A helix that displays aromatic rings beside serines and a lysine poses a mixed chemical problem: a binder has to cover the nonpolar surface without depriving the neighbouring polar groups of partners. The site considered here is of this kind, and lies on a phosphate ABC transporter substrate-binding protein from Pseudomonadaceae.

The target sequence is: MKPLLTAMFGATLATASTLASAEVAVIMNAGASAAPSQAEVANIFLGKDTSLKGLDQKGWNPTKERFYSALTNKNESQLKSYWSGLVFTGKGQPLQSVDDDAAVIAKVGSEANAIGYIDTSAVNDKVKVLFTLP

The starting design, an 87-residue minibinder, is: MSVDGIDLRSLTDEERRELIRYLREELERERHDKVVARFLRRFIEMLESGEIPSGKIARRYIRGFSYLSEGDDEVRRFLERLARRSQ

Here is the predicted structure of the unmutated complex.
């Protein structure tokens, strides 16, 4: 006289938990043939490689923080010190800065040698994603 | 970069004092960074002594300060005024 059963719902859980937690997309022009590695992109954004035009974002924001932390292991203070040293000694010039994710997309869309970073939620079909960072 | 036209050897006394004031303000913010602080102190020393290095070296100091002060509209406008006067 005992009912029942419950059995069956189960199972469906798991699943979504395996999604990547990528929060930053590194992007280029949709038609670009270049495919720099993560290490090569780090060199570009640290001014060690000028073969592509790295686009920085103005100010300090969460996307920029995640990008430089994941790519170079530098926080805001460390990045400022690094670049100041290059500029004061004549060993580098600062990257071009643009206002936000939309400005990065626009600049990347108009220049085949430009490379930038944006929040993954801002990715659209006008750009090619090289890789993502957590 | 527009600041490349600035000629440190042709600054008026008032322009030089104003630049030194901005440099000292930035040095106070950066005093914990040995690399940055060293260059800011050296820049101030050049201006106070009047012993300005060659244009190439002088431009490095101007560029470095322009980068450090990028988010400060008052300093940016001042540097732009200096650049325009040198043109």
């Amino acid at each position: 006289m005992k009912p029942l059963l419950t059995a069956m719902f189960g199972a469906t859980l798991a699943t979504a938990s395996t999604l990547a937690s990528a929060e930053v997309a590194v992007i280029m022009n949709a038609g670009a043939s270049a495919a720099p590695s993560q290490a090569e992109v780090a060199n570009i954004f640290l001014g060690k490689d000028t073969s592509l035009k790295g686009l920085d974002q103005k100010g300090w924001n969460p996307t920029k923080e995640r990008f430089y932390s994941a790519l170079t292991n530098k926080n805001e203070s460390q990045l400022k010190s690094y670049w100041s040293g290059l500029v004061f000694t004549g060993k580098g010039q600062p990257l071009q800065s643009v206002d936000d994710d939309a400005a990065v997309i626009a600049k990347v869309g108009s220049e085949a040698n430009a490379i930038g970073y944006i929040d993954t939620s801002a990715v659209n079909d006008k750009v090619k994603v090289l890789f993502t960072l957590p | 970069m527009s600041v490349d036209g600035i000629d440190l050897r042709s600054l008026t006394d008032e322009e030089r004092r104003e630049l030194i004031r901005y440099l000292r303000e930035e040095l106070e913010r950066e005093r914990h960074d040995k690399v940055v602080a060293r260059f800011l102190r050296r820049f101030i020393e050049m201006l106070e002594s009047g012993e300005i290095p060659s244009g190439k070296i002088a431009r490095r100091y101007i560029r470095g300060f322009s980068y450090l002060s990028e988010g400060d509209d008052e300093v940016r406008r001042f540097l732009e005024r200096l650049a325009r006067r040198s043109q």

Every statement about binding rests on a prediction for the interface, with structures and outcomes alike computed rather than measured.

In the starting model, binder residues Phe39, Tyr61 and Leu68 gather around target Phe88, while binder Tyr67 lies against target Trp83 and Pro94. Binder Glu30 and Asp33 supply polar contacts. Each design below mutates the current lead, initially this starting sequence.

The first design has aspartate in place of Glu30, phenylalanine in place of Arg38 and asparagine in place of Arg60. Glu30, in helix 1, forms a salt bridge with target Lys80; Arg38, in helix 2, has no lasting target contact; and Arg60, in helix 3, rests on target Gly90. With these mutations, the binder likely ranks far above the starting sequence, and it becomes the current lead. Asp30 keeps the salt bridge, Phe38 stays off the target and Asn60 still meets Gly90. The contacts do not explain the gain, and this design alone cannot apportion it.

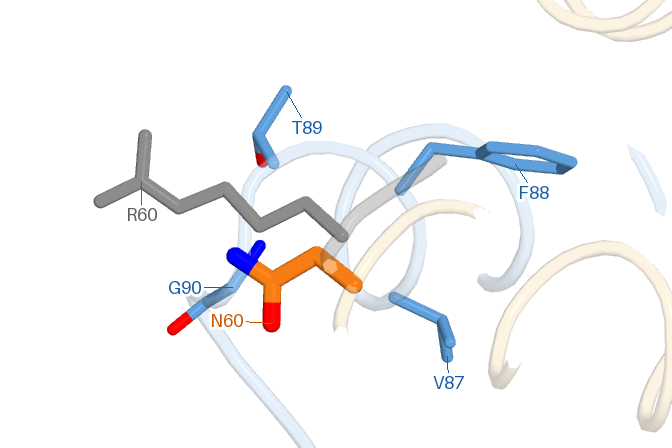
Asparagine (orange) in place of binder Arg60 (gray), with target Val87, Phe88, Thr89 and Gly90 in blue. In every panel, a dashed line is a polar contact in that particular model; only those that persist from model to model count as bonds in the text.

The next design has glutamine in place of Asp33, serine in place of Gly64 and phenylalanine in place of Tyr67. The loop residue Asp33 hydrogen-bonds to target Ser81; in helix 3, Gly64 grazes target Val87 and Phe88, and Tyr67 covers target Trp83 and Pro94. This variant is predicted to show much weaker binding than the current lead and is set aside. The model cannot place it reliably on the target, and no single mutation can be blamed.

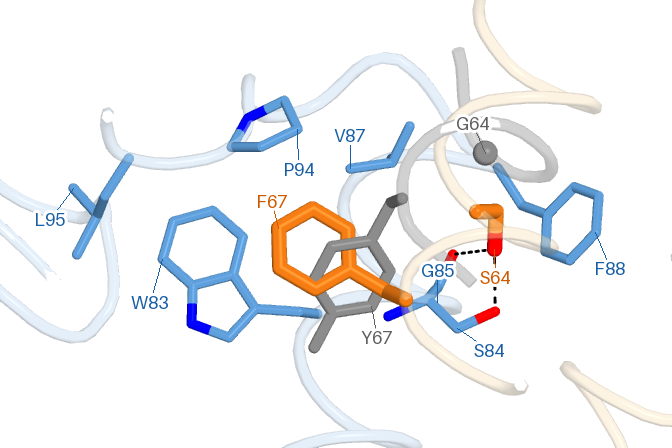
Phenylalanine in place of binder Tyr67 and serine in place of Gly64, near target Trp83, Val87, Phe88 and Pro94.

Arginine in place of Lys34 alters a helix 2 residue with no persistent target contact. For this variant, predicted binding stays about the same, and the lead is retained. Arg34 finds no partner either, so exchanging one positive side chain for another probably matters little here.

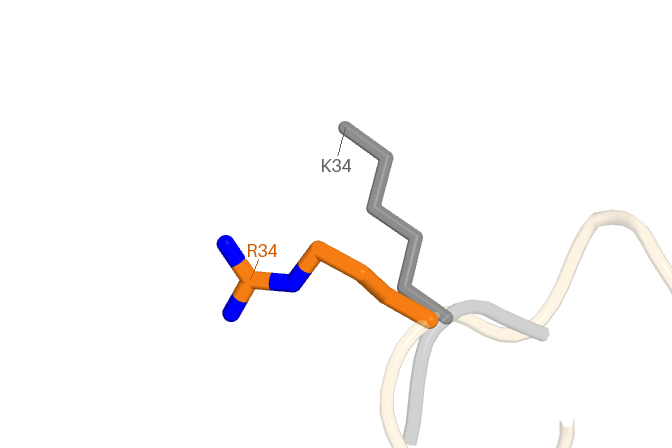
Arginine in place of binder Lys34, with no target residue near enough to draw.

Another design combines tyrosine in place of Phe39, serine in place of Asn60 and aspartate in place of Gly64. Phe39, in helix 2, lies on target Phe88 and Thr89, Asn60 meets target Gly90, and Gly64 skims target Val87 and Phe88. Against the target, this form performs far worse than the current lead in the prediction and is dropped. No dependable bound arrangement emerges. Both designs that lack one so far add a side chain at position 64, which suggests crowding there without proving it.

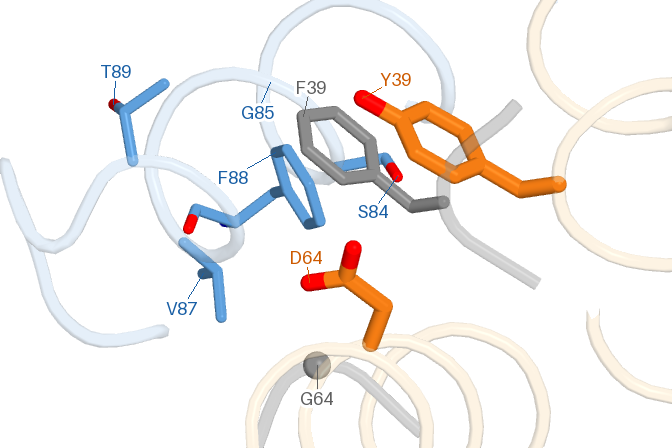
Tyrosine in place of binder Phe39 and aspartate in place of Gly64, near target Ser84, Val87, Phe88 and Thr89.

Leucine in place of Gly71 puts a side chain on a loop position that does not steadily touch the target. With this mutation, the binder is predicted to rank above the current lead, and Leu71 is carried forward. The leucine settles against Lys58 and Gly59 in a target loop. It probably helps by burying more surface, since the methylene groups of a lysine can pack against a nonpolar neighbour.

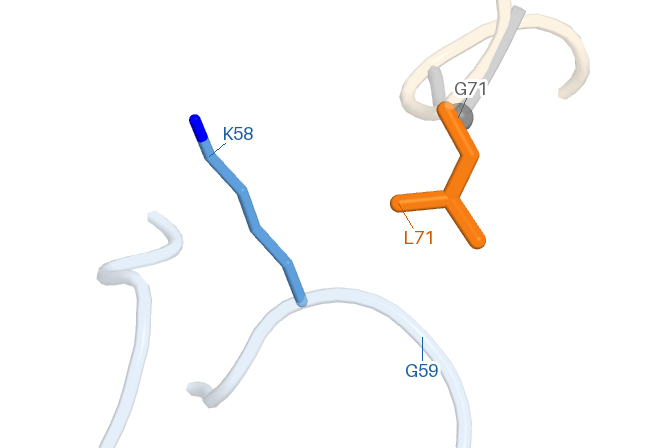
Leucine in place of binder Gly71, beside target Lys58 and Gly59.

Phenylalanine in place of Leu40 enlarges a helix 2 residue that only brushes target Phe88. This variant is expected to bind much more weakly than the current lead, so Leu40 stays. Phe40 does make fuller contact with Phe88, and the contacts therefore leave the loss unexplained. The larger ring may fit poorly among the binder's own helices.

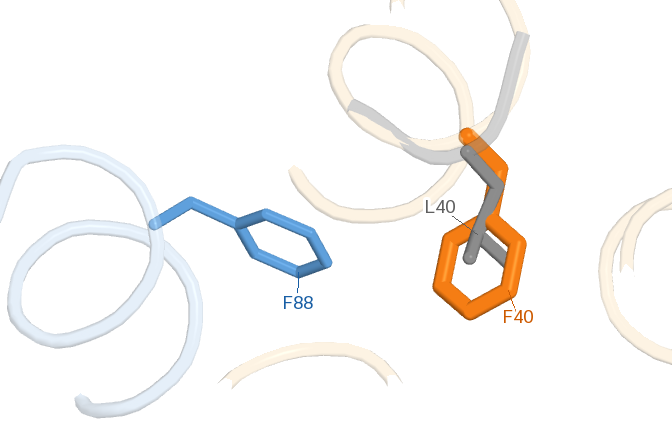
Phenylalanine in place of binder Leu40, beside target Phe88.

Proline in place of Glu70 changes a loop residue that lies against target Lys58 and hydrogen-bonds to target Ser97. For this variant, modelled binding deteriorates, and the mutation is not kept. Pro70 has no stable target contact; elsewhere, binder Glu26 gains a salt bridge to target Lys80 while binder Val36 loses touch with that lysine. The likely cost is the loss of the glutamate's interactions, perhaps compounded by proline's restriction of the loop backbone.

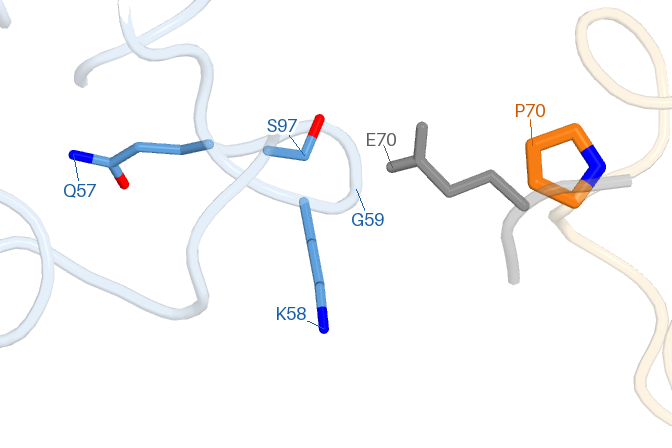
Proline in place of binder Glu70, with target Gln57, Lys58, Gly59 and Ser97.

Glutamate in place of Asn60 modifies a residue that, in the current lead, touches both Phe88 and Gly90 of the target. This form is computed to perform worse against the target, and Asn60 remains. Glu60 keeps the contact with Gly90 but not with Phe88. A longer, charged side chain plausibly suits this uncharged end of the target helix less well than a compact amide.

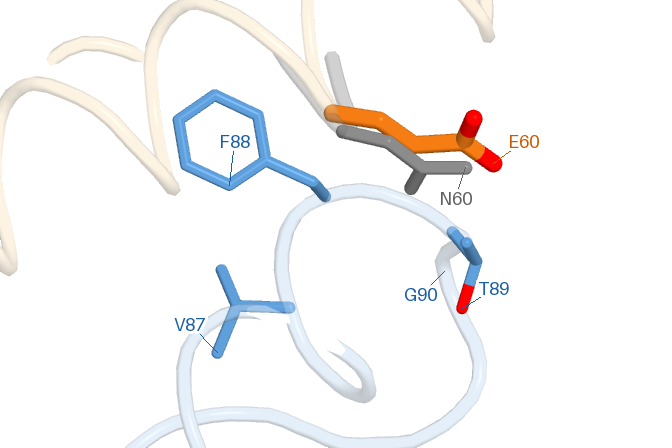
Glutamate in place of binder Asn60, with target Val87, Phe88, Thr89 and Gly90.

The following design has aspartate in place of His32, tyrosine in place of Phe39 and alanine in place of Val75. Phe39 covers target Phe88 and Thr89, whereas His32, in a loop, and Val75, in helix 4, have no regular target partner. With these mutations, the binder likely ranks alongside the current lead, which is kept. Tyr39 preserves the packing on Phe88 and Thr89. The added hydroxyl thus seems tolerated, which points to Ser60 or Asp64 as the likelier problem in the earlier Tyr39 design.

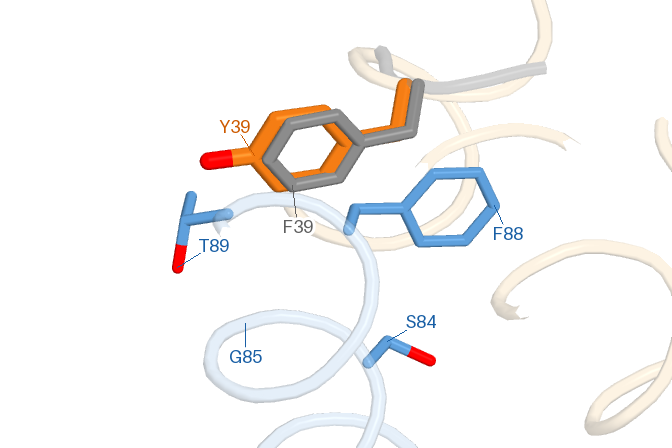
Tyrosine in place of binder Phe39, with target Ser84, Gly85, Phe88 and Thr89.

Serine in place of Leu68 shortens a helix 3 side chain that sits against target Lys80 and Phe88. This variant is predicted to show far weaker binding than the current lead and is discarded. A backbone hydrogen bond to Lys80 replaces the packing. In addition, binder Asp30 and Val36 lose their contacts with Lys80, and binder Asn60 loses Phe88. The leucine probably both buries nonpolar surface and holds the surrounding interface in register.

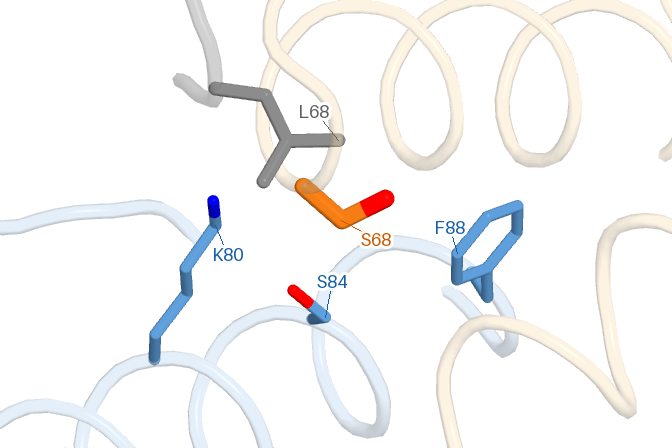
Serine in place of binder Leu68, with target Lys80, Ser84 and Phe88.

A design confined to helix 3 has alanine in place of Ile57, phenylalanine in place of Asn60 and leucine in place of Tyr61. Ile57 makes no sustained target contact, Asn60 touches target Phe88 and Gly90, and Tyr61 leans on Phe88. For this variant, predicted binding deteriorates sharply, and the lead stands. The model yields no trustworthy placement from which to read contacts. Disturbed packing around Phe88 or within the binder is conceivable, but the mutations cannot be separated.

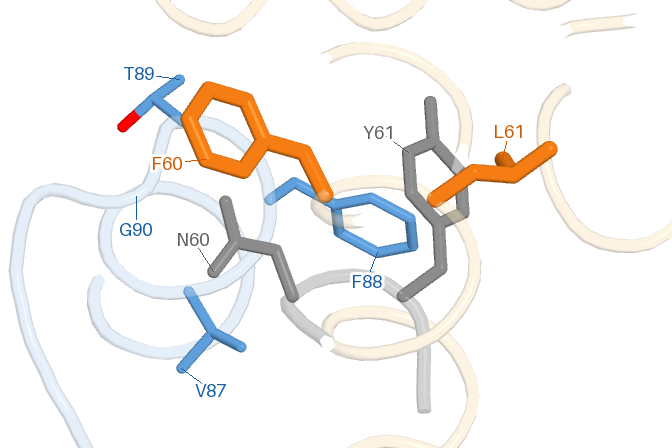
Phenylalanine in place of binder Asn60 and leucine in place of Tyr61, near target Val87 to Gly90.

Arginine in place of Asn60 restores the starting residue at the position touching target Phe88 and Gly90. Against the target, this form is predicted to perform worse than the current lead and is not adopted. Arg60 reaches target Thr89 as well as Phe88 and Gly90, so lost contact is not the explanation. As with glutamate, confining a long, charged side chain here may be costly. The reversal suggests that Asn60 contributes to the gain in the first design.

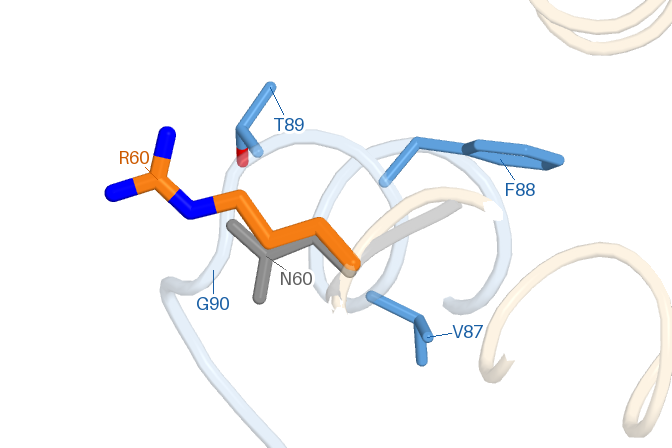
Arginine in place of binder Asn60, with target Val87, Phe88, Thr89 and Gly90.

Asparagine in place of Asp33 neutralizes the loop residue that hydrogen-bonds to target Ser81. With this mutation, the binder is expected to rank above the current lead, and Asn33 is carried forward. It keeps the bond to Ser81 and adds hydrogen bonds to the side chain and backbone of target Ser77, while binder Phe39 gains contact with target Gly85. An amide can donate as well as accept hydrogen bonds, which probably suits these serines better than a carboxylate of similar size.

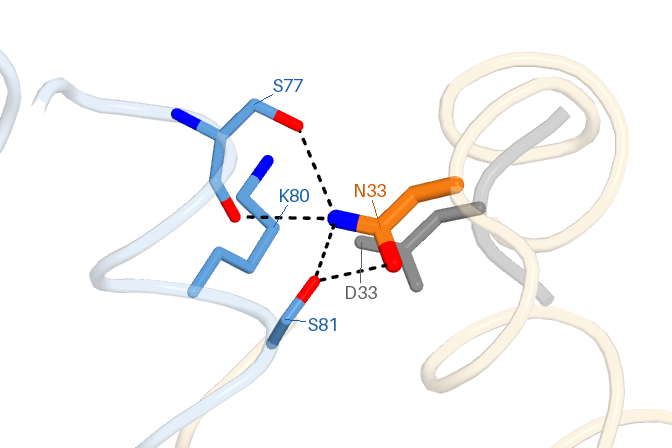
Asparagine in place of binder Asp33, with target Ser77, Lys80 and Ser81.

The next design has glutamate in place of Asp30, arginine in place of Asn60 and phenylalanine in place of Leu68. Asp30 pairs with target Lys80, Asn60 meets target Phe88 and Gly90, and Leu68 spans target Lys80 and Phe88. This variant is predicted to bind far more weakly than the current lead and is set aside. The binder shifts on the target: Glu30 now bonds to target Ser81, Phe68 lies on target Ser81 and Ser84, and Arg60 adds target Val87. Other contacts form, but binder Asn33 loses target Ser77 and binder Val35 loses target Ser81. The bulkier Phe68 may drive the shift, although it is not tested alone.

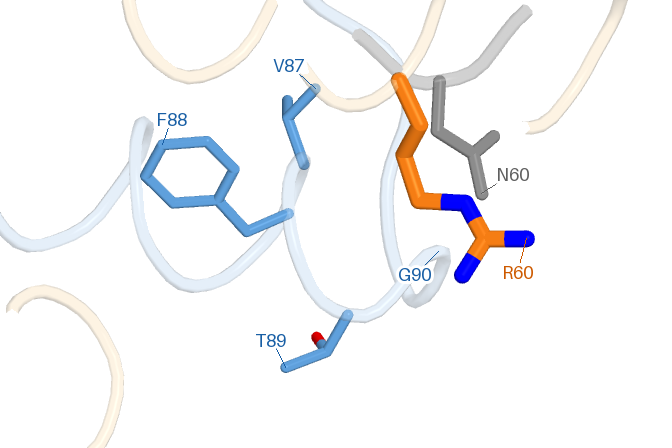
Arginine in place of binder Asn60, one of this design's mutations, near target Val87 to Gly90.

Histidine in place of Phe39 is then combined with phenylalanine in place of Asn60 and serine in place of Glu70. In the lead, Phe39 covers target Ser84, Gly85, Phe88 and Thr89; Asn60 touches target Phe88 and Gly90; and Glu70 engages target Lys58, Gly59 and Ser97. For this variant, computed binding deteriorates greatly, and the lead is unchanged. His39 and Phe60 contact only Phe88, the histidine also bonding to its backbone, and Ser70 scarcely reaches Gly59. Binder Asn33 loses its bond to the target Ser77 side chain, and binder Leu71 leaves Lys58. The loss probably reflects this widespread thinning of the interface.

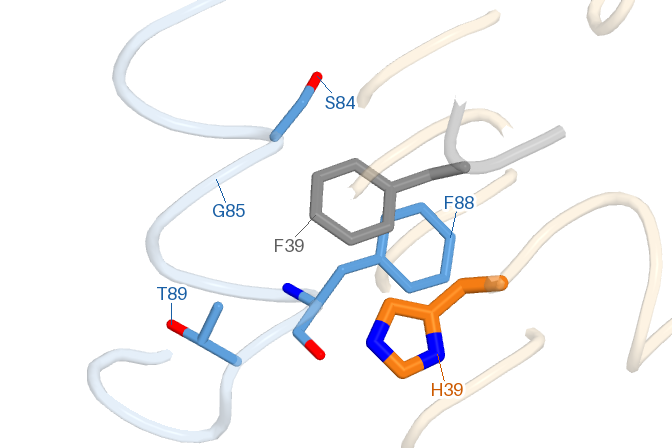
Histidine in place of binder Phe39, with target Ser84, Gly85, Phe88 and Thr89.

Tryptophan in place of Gly64 introduces a large ring where helix 3 lightly touches target Val87 and Phe88. Against the target, this form is modelled to perform far worse than the current lead, so Gly64 stays. Trp64 packs against those residues and target Ser84, to which it also hydrogen-bonds, and binder Arg63 reaches target Gln93. However, binder Phe39 loses target Gly85 and Thr89, and binder Asn60 loses Phe88. A side chain here may wedge the surfaces apart, consistent with the earlier designs containing Ser64 or Asp64.

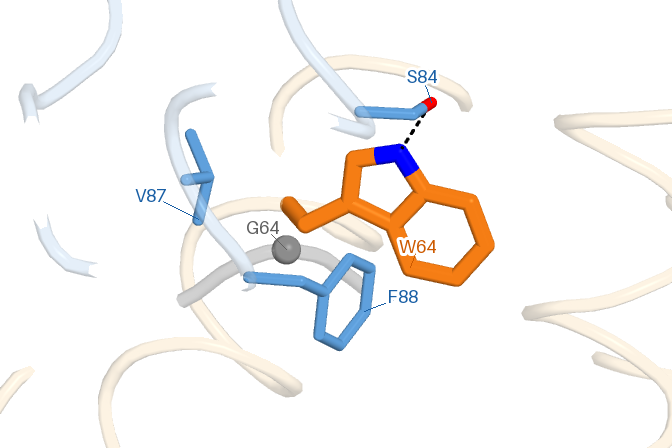
Tryptophan in place of binder Gly64, with target Ser84, Val87 and Phe88.

Valine in place of Ile62 trims a helix 3 residue with no consistent target contact. With this mutation, the binder likely ranks alongside the current lead, which is retained. Val62 also stays clear of the target, and the fold presumably absorbs the small change.

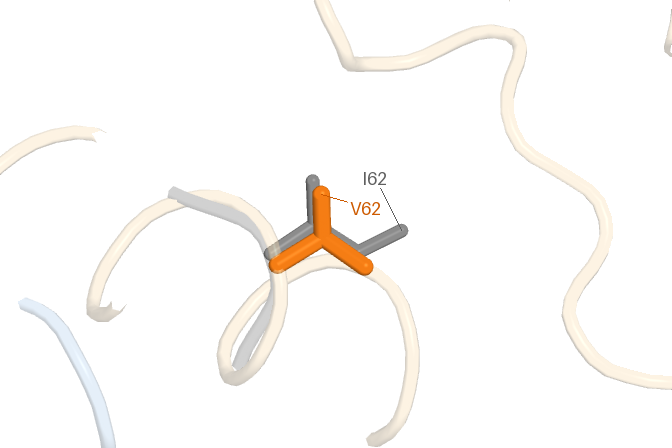
Valine in place of binder Ile62, with no target residue within drawing range.

The best design overall carries Asp30, Asn33, Phe38, Asn60 and Leu71 as its changes from the start. It is predicted to rank far above the starting binder, with a confidently modelled interface.

Its sequence is: MSVDGIDLRSLTDEERRELIRYLREELERDRHNKVVAFFLRRFIEMLESGEIPSGKIARNYIRGFSYLSELDDEVRRFLERLARRSQ

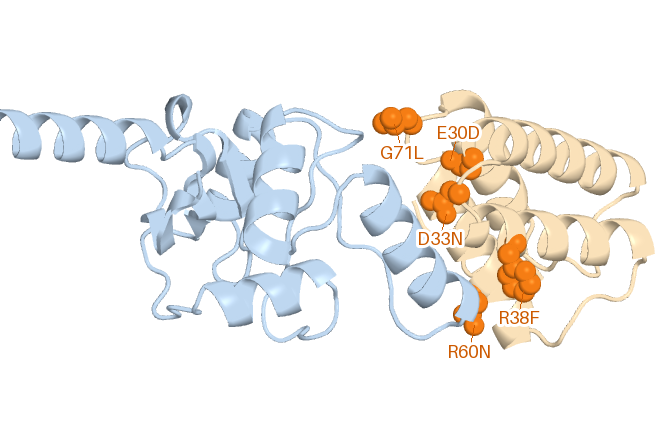
The whole final complex, with the target in pale blue, the binder in pale orange and side chains that differ from the start as orange spheres.

For this target, the predictions favor a binder that surrounds target Phe88 with closely fitted side chains: phenylalanine, or apparently tyrosine, at binder position 39, leucine at 68 and a compact, neutral asparagine at 60, with glycine at 64 leaving room. Binder Tyr61 completes this group and Tyr67 covers target Trp83 and Pro94, although neither is varied alone. Around that core, they favor an acidic residue at 30 facing target Lys80, asparagine at 33 for target Ser77 and Ser81, glutamate at 70 for target Ser97 and the Gly59 backbone, and leucine at 71 against target Lys58 and Gly59. They disfavor long, charged residues at 60, added bulk at 40 or 64, serine at 68 and proline at 70. In these models, extra contacts help in the binder's flanking loops, whereas larger side chains pressed toward target Phe88 lower predicted binding even when they touch more of the target.